# Nanobody designs against a tRNA methyltransferase

The target is the SAM-dependent MTase TRM10-type domain of tRNA (guanine(9)-N1)-methyltransferase from Eremothecium gossypii.

Target sequence: TPRVNVNQKDSGIKVIIDCAFDELMNEKEIVSLSTQITRAYSANKRENHFADVKVTSFNKRLKERFDCGLKGANYDAWKHFEFTDESALPTTNAVYLTADTDETLETLEPGTTYIVGGIVDKNRHKALCYNKAKELGIPTRRLPIGEYIKLCGRKVLTTTHVIQIMLRYFDNHDWKEAFESVLPARKLAE

Starting nanobody, numbered sequentially along the chain: EVQLVESGGGVVQPGGSLRLSCAASGSIYRVFVAAWYRQAPGKQRELVALIDGGEPIDSADSVKGRFTISRVNAKDTVYLQMNSLRPEDTALYYCYMMFLSPVGDDHYWGQGTLVTVSS

All structures and outcomes here are computed predictions, and nothing has been measured.

## Design 1: Leu50Asn + Leu100Gln + Asp105Ser

Bearing these replacements, the binder is predicted to bind much less strongly than its parent, the best design so far. In the parent, Leu50 (CDR2) rests against target Leu24, and Leu100 (CDR3) against target Lys132, Glu135 and Leu136. Asp105 (CDR3) forms a salt bridge with target Lys132 and a backbone hydrogen bond to Ser87, though it lies near the like-charged Asp18. The variant has no reliable pose, but losing nonpolar surface and a charge pair together plausibly explains the drop.

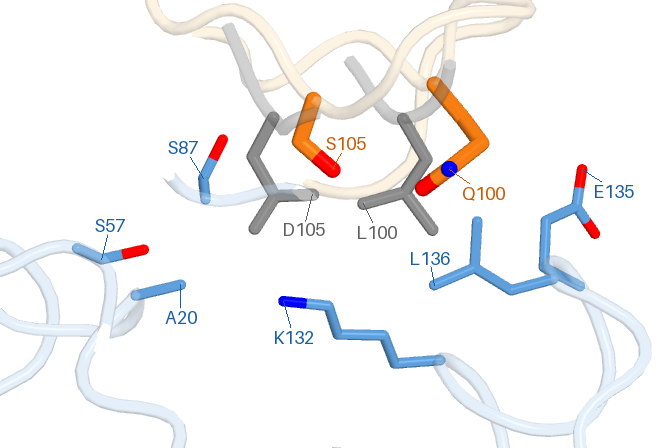
Asp105Ser and Leu100Gln laid onto the parent's pose near target Ser87, Lys132, Glu135 and Leu136, with old side chains gray, new ones orange and target residues blue. Only one of the repeated predictions is pictured each time, with dashes for its possible hydrogen bonds; only those that persist from model to model count as bonds in the text.

## Design 2: Phe32Leu + Asp105Gln

The predicted effect on binding is strongly negative. The parent's Phe32 (CDR1) lies against the target helix carrying Leu128, Asn131 and Lys132. The variant cannot be placed with confidence. Leucine may cover that surface less well, and neutral glutamine cannot keep the salt bridge to Lys132.

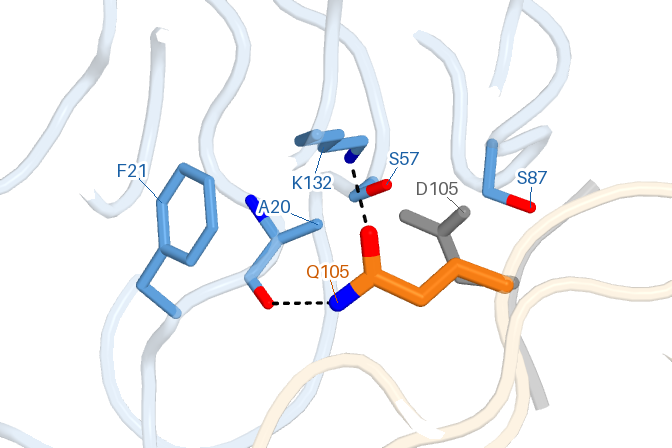
Asp105Gln near target Phe21, Ser87 and Lys132.

## Design 3: Leu50Arg + Ile57Leu + Gly104Phe

As a result of these replacements, much predicted affinity is lost. In the parent, Ile57 (CDR2) leans on target His125, and Gly104 (CDR3) grazes target Ser87 and Ala88. No dependable pose emerges. A charge facing target Leu24, or a large ring in place of glycine, could each be disruptive.

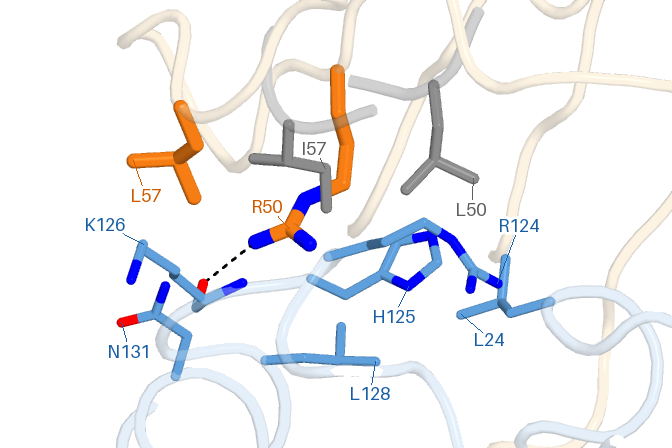
Leu50Arg and Ile57Leu near target Leu24, His125 and Leu128.

## Design 4: Leu50Ala + Val103Tyr + Gly104Ser

With this set, the binder is expected to bind far less tightly, and its position is again uncertain. Alanine probably falls short of target Leu24. The other replacements enlarge CDR3 residues that only skim the target loop around Ala88, so they may also contribute.

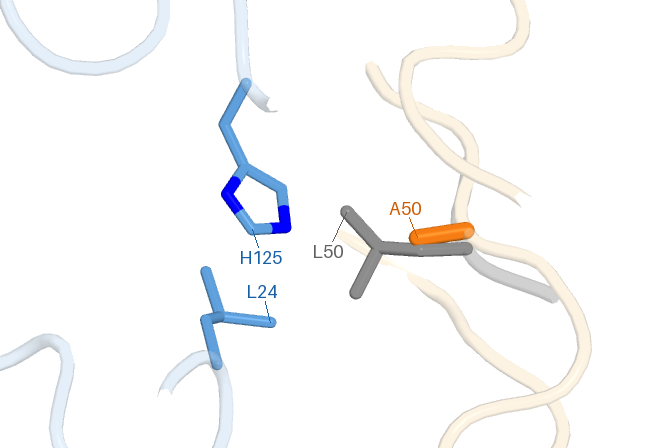
Leu50Ala near target Leu24 and His125.

## Design 5: Phe32Tyr + Ile57Asn + Asp58Phe

This combination appears to impair modeled binding. Tyr32 keeps its contact with target Asn131 and Lys132 and hydrogen bonds to the Leu128 backbone. Asn57 adds hydrogen bonds to target His125 and the Lys126 backbone. Phe58 (CDR2) still touches target Arg124 and His125, but lacks the aspartate's salt bridge and hydrogen bond to them. New hydrogen bonds need not bring a net gain, perhaps because polar groups must first shed water.

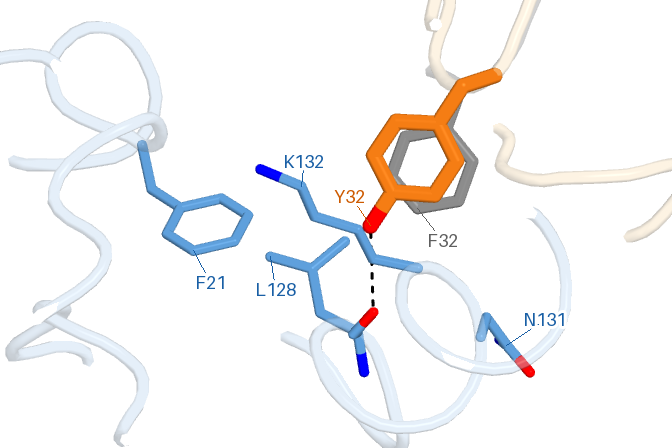
Phe32Tyr near target Leu128, Asn131 and Lys132.

## Design 6: Arg30Lys + Val103Ala

Bearing this pair, the binder is predicted to bind more strongly, and it becomes the parent. Arg30 (CDR1) has no lasting target contact, while Lys30 just reaches target Glu135. Ala103 brushes target Ala88, as valine does. These faint contacts do not explain the gain.

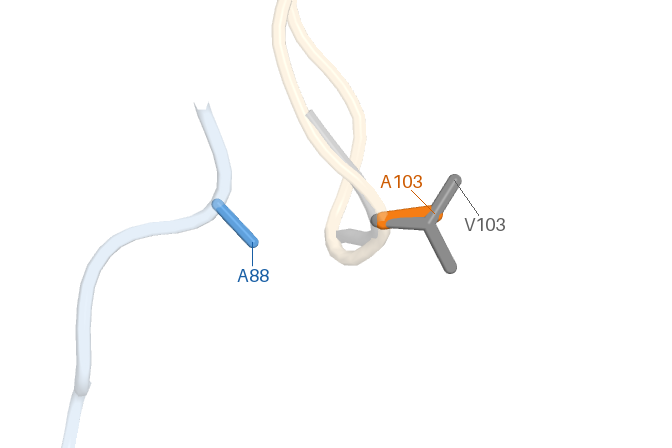
Val103Ala beside target Ala88.

## Design 7: Phe32Gly + Tyr96Asn + Ala103Tyr

The computed effect on binding is sharply negative, and no trustworthy pose remains. Glycine removes the ring that covers target Leu128, Asn131 and Lys132. Asparagine removes another, since the parent's Tyr96 (CDR3) lies against target Glu23. These losses are likely causes, although Tyr103 might also crowd target Ala88.

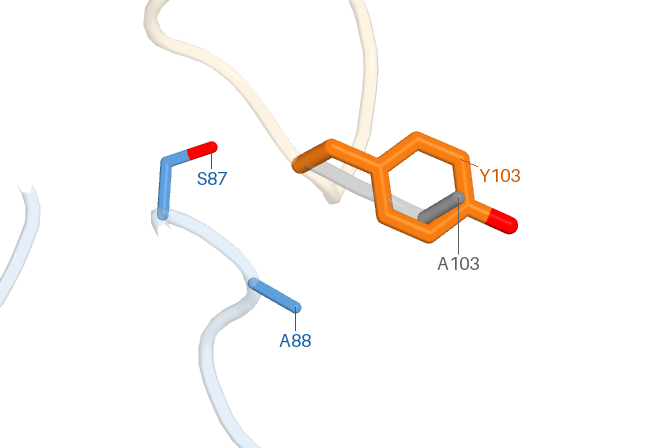
Ala103Tyr laid onto the parent's pose near target Ser87 and Ala88.

## Design 8: Val33Leu + Gly53Arg + Leu100Ile

As a result of these replacements, predicted affinity is gained, and all are carried forward. Leu33 (CDR1) makes firm contact with target Leu128, which valine scarcely reaches. Arg53 (CDR2) lies along target Asn131 and hydrogen bonds to it, where glycine has no steady contact. Ile100 preserves the contacts with target Lys132, Glu135 and Leu136. Fuller coverage of this helix probably helps, though no replacement is tested alone.

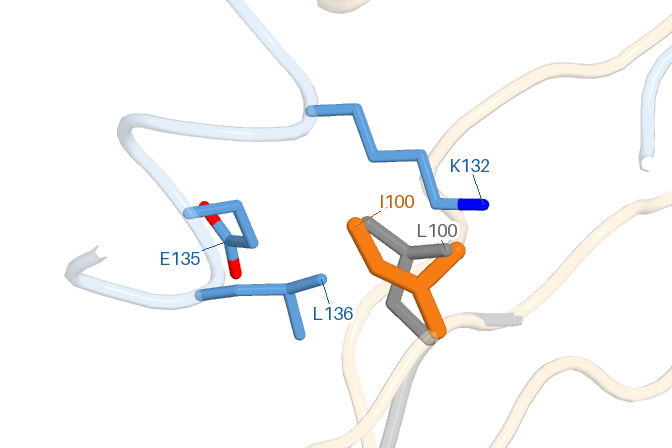
Leu100Ile against target Lys132, Glu135 and Leu136.

## Design 9: Lys30Tyr + Phe32Gln

With this pair, the binder is expected to bind much less tightly, and its placement is unresolved. Lys30 has no persistent target contact in the current parent. Suspicion therefore falls mainly on Gln32, which offers target Leu128, Asn131 and Lys132 a flexible polar chain instead of a flat ring.

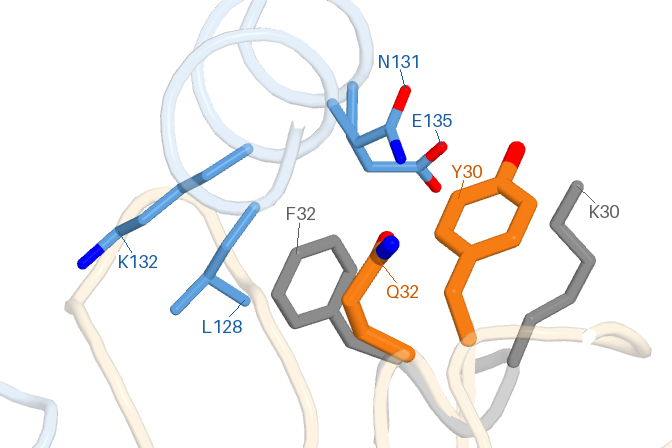
Phe32Gln and Lys30Tyr laid onto the parent's pose near target Leu128, Asn131, Lys132 and Glu135.

## Design 10: Asp52Asn + Tyr96Arg

The modeled replacements appear to weaken binding. Asn52 (CDR2) retains the aspartate's hydrogen bond to target Asn131, and Arg96 stays against target Glu23 while adding a salt bridge. Elsewhere, binder Leu50 loses contact with target His125, and binder Arg53 loses its hydrogen bond to Asn131. The new charge pair seems insufficient to offset these changes and the missing ring.

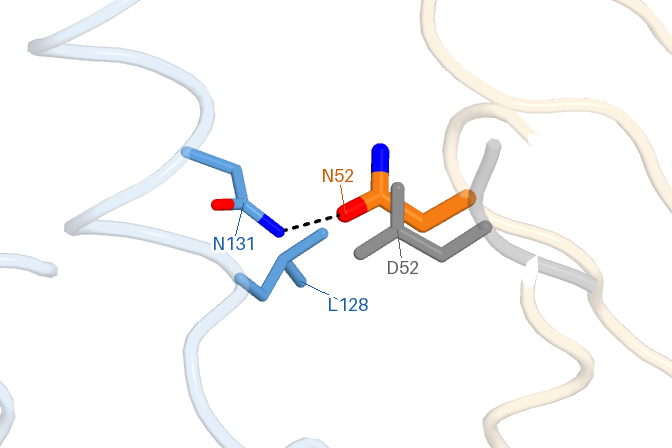
Asp52Asn near target Leu128 and Asn131.

## Design 11: Leu50Gly + Tyr96Asn

Bearing this pair, the binder is predicted to bind far less strongly. Gly50 gives up leucine's contacts with target Leu24 and His125, and Asn96 only grazes target Glu23. Binder Arg53 also loses its hydrogen bond to target Asn131. Shrinking both side chains likely leaves the helix at Glu23 and Leu24 poorly covered.

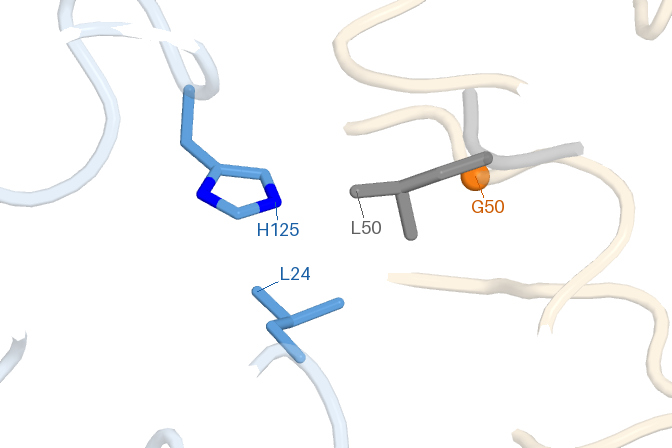
Leu50Gly near target Leu24 and His125.

## Design 12: Leu50Gln + Tyr96His + Pro102Leu

The predicted effect on binding is heavily negative, with no credible pose. Gln50 would put a polar amide by target Leu24, and His96 a smaller ring by target Glu23. The parent's Pro102 (CDR3) lightly touches target Ala88, Leu89 and Leu136, and replacing it may also loosen the binder's loop.

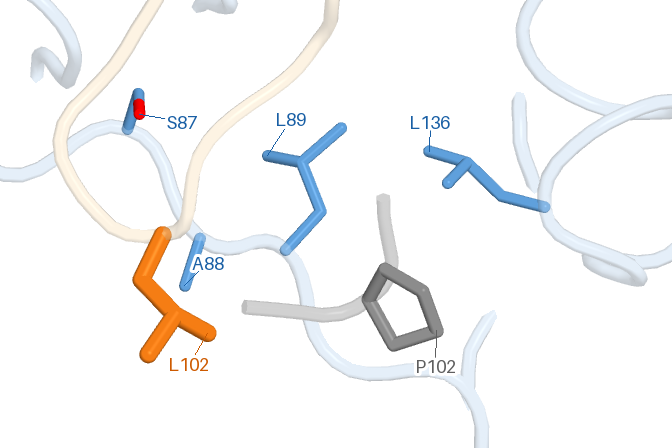
Pro102Leu laid onto the parent's pose near target Ala88, Leu89 and Leu136.

## Design 13: Asp52Leu + Pro56Ile + Asp58Asn

As a result of these replacements, predicted affinity rises, and this design becomes the parent. Leu52 trades a hydrogen bond to target Asn131 for close contact with both Leu128 and Asn131, while binder Leu33 no longer meets Leu128. Position 56 (CDR2) has no steady target contact before or after. Asn58 only brushes target Arg124 and His125, giving up the salt bridge and hydrogen bond. Nonpolar contact at 52 plausibly drives the gain, and the Arg124 salt bridge appears dispensable here.

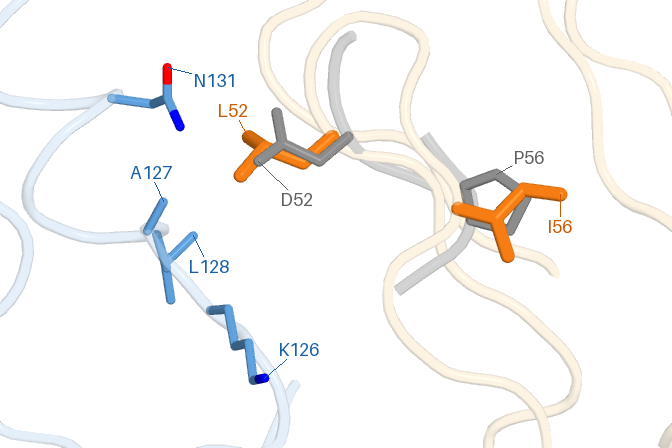
Asp52Leu and Pro56Ile with target Lys126, Leu128 and Asn131.

## Design 14: Leu33Tyr + Ser101Glu

With this pair, the binder is expected to bind less tightly. Tyr33 keeps the contact that Leu33 now makes with target Leu24, and also touches and hydrogen bonds to target His125. Glu101 (CDR3), like serine, merely skims target Leu136. Binder Tyr96 gains contact with Leu24, but binder Met98 leaves target Phe21, and binder Arg53 approaches the like-charged target Lys134. Those last shifts may outweigh the gains.

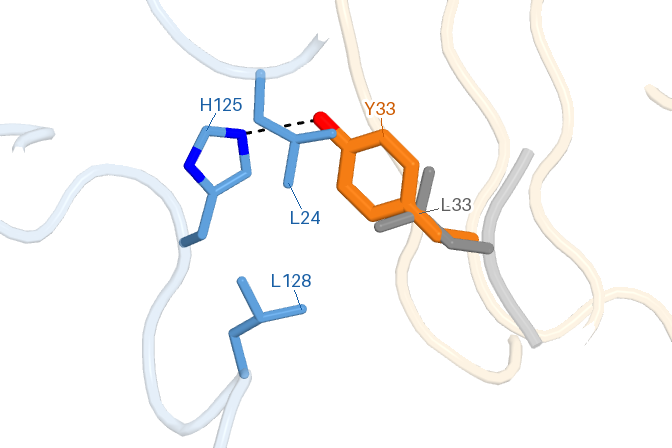
Leu33Tyr near target Leu24, His125 and Leu128.

## Design 15: Met98Leu + Ile100Thr

This pair appears to leave modeled binding about unchanged, and the parent is kept. Leu98 (CDR3) has less contact with target Phe21 than methionine does, while Thr100, branched like isoleucine, stays against target Lys132 and Glu135. Binder Phe32 gains contact with Glu135, and binder His107 hydrogen bonds to target Glu23, which may compensate.

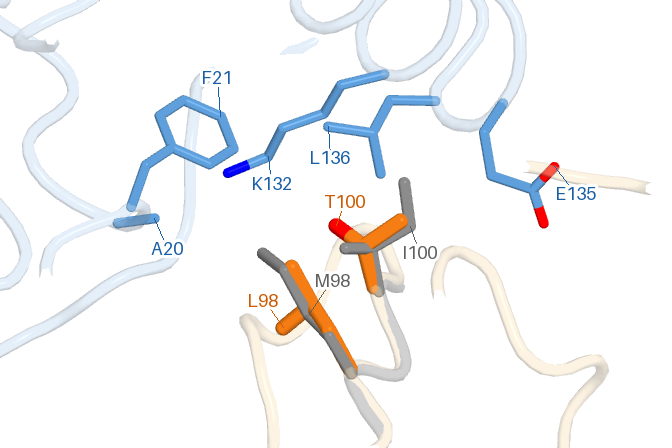
Ile100Thr and Met98Leu near target Phe21, Lys132 and Glu135.

## The resulting nanobody

Design 13 is the best overall, with a confidently modeled interface and far stronger predicted binding than the start. It carries Arg30Lys + Val33Leu + Asp52Leu + Gly53Arg + Pro56Ile + Asp58Asn + Leu100Ile + Val103Ala.

Final sequence: EVQLVESGGGVVQPGGSLRLSCAASGSIYKVFLAAWYRQAPGKQRELVALILRGEIINSADSVKGRFTISRVNAKDTVYLQMNSLRPEDTALYYCYMMFISPAGDDHYWGQGTLVTVSS

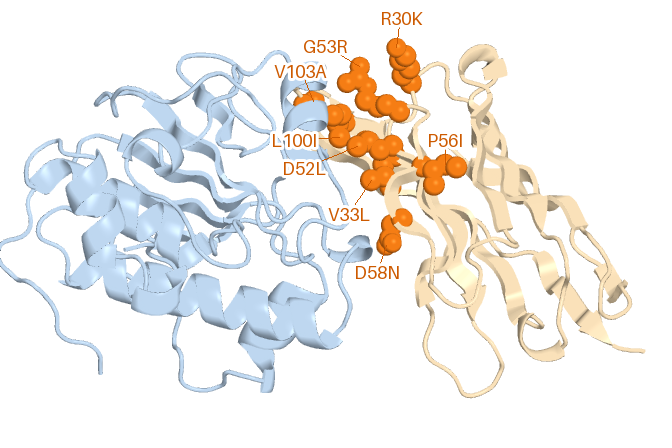
The final complex, with the target pale blue, the binder pale orange and side chains that differ from the start as orange spheres.

## What this target wants from a binder

Every design combines replacements, so preferences at single positions remain inferences.

On the target helix from Leu128 to Leu136, the predictions favor broad, largely nonpolar coverage: phenylalanine at binder position 32, leucine at 52 and isoleucine at 100, where threonine also seems tolerated. Binder Arg53 lies along target Asn131 and forms a salt bridge with Glu135 in the final model. Binder Asp105 pairs with target Lys132 and holds Ser87 through a backbone hydrogen bond.

Around target Phe21, Glu23 and Leu24, the predictions favor binder Met98 against Phe21, Leu33 and Leu50 against Leu24, and Tyr96 against Glu23. Binder His107 and framework Trp109 also flank Glu23, while framework Tyr37 hydrogen bonds to its backbone and His107 to target Lys60.

The predictions disfavor every tested design that replaces binder Phe32, Leu50, Tyr96 or Asp105, or puts an aromatic ring at 103 or 104. They also argue against trading well-fitted side chains for extra hydrogen bonds or salt bridges, since close nonpolar contact appears to matter more on this surface.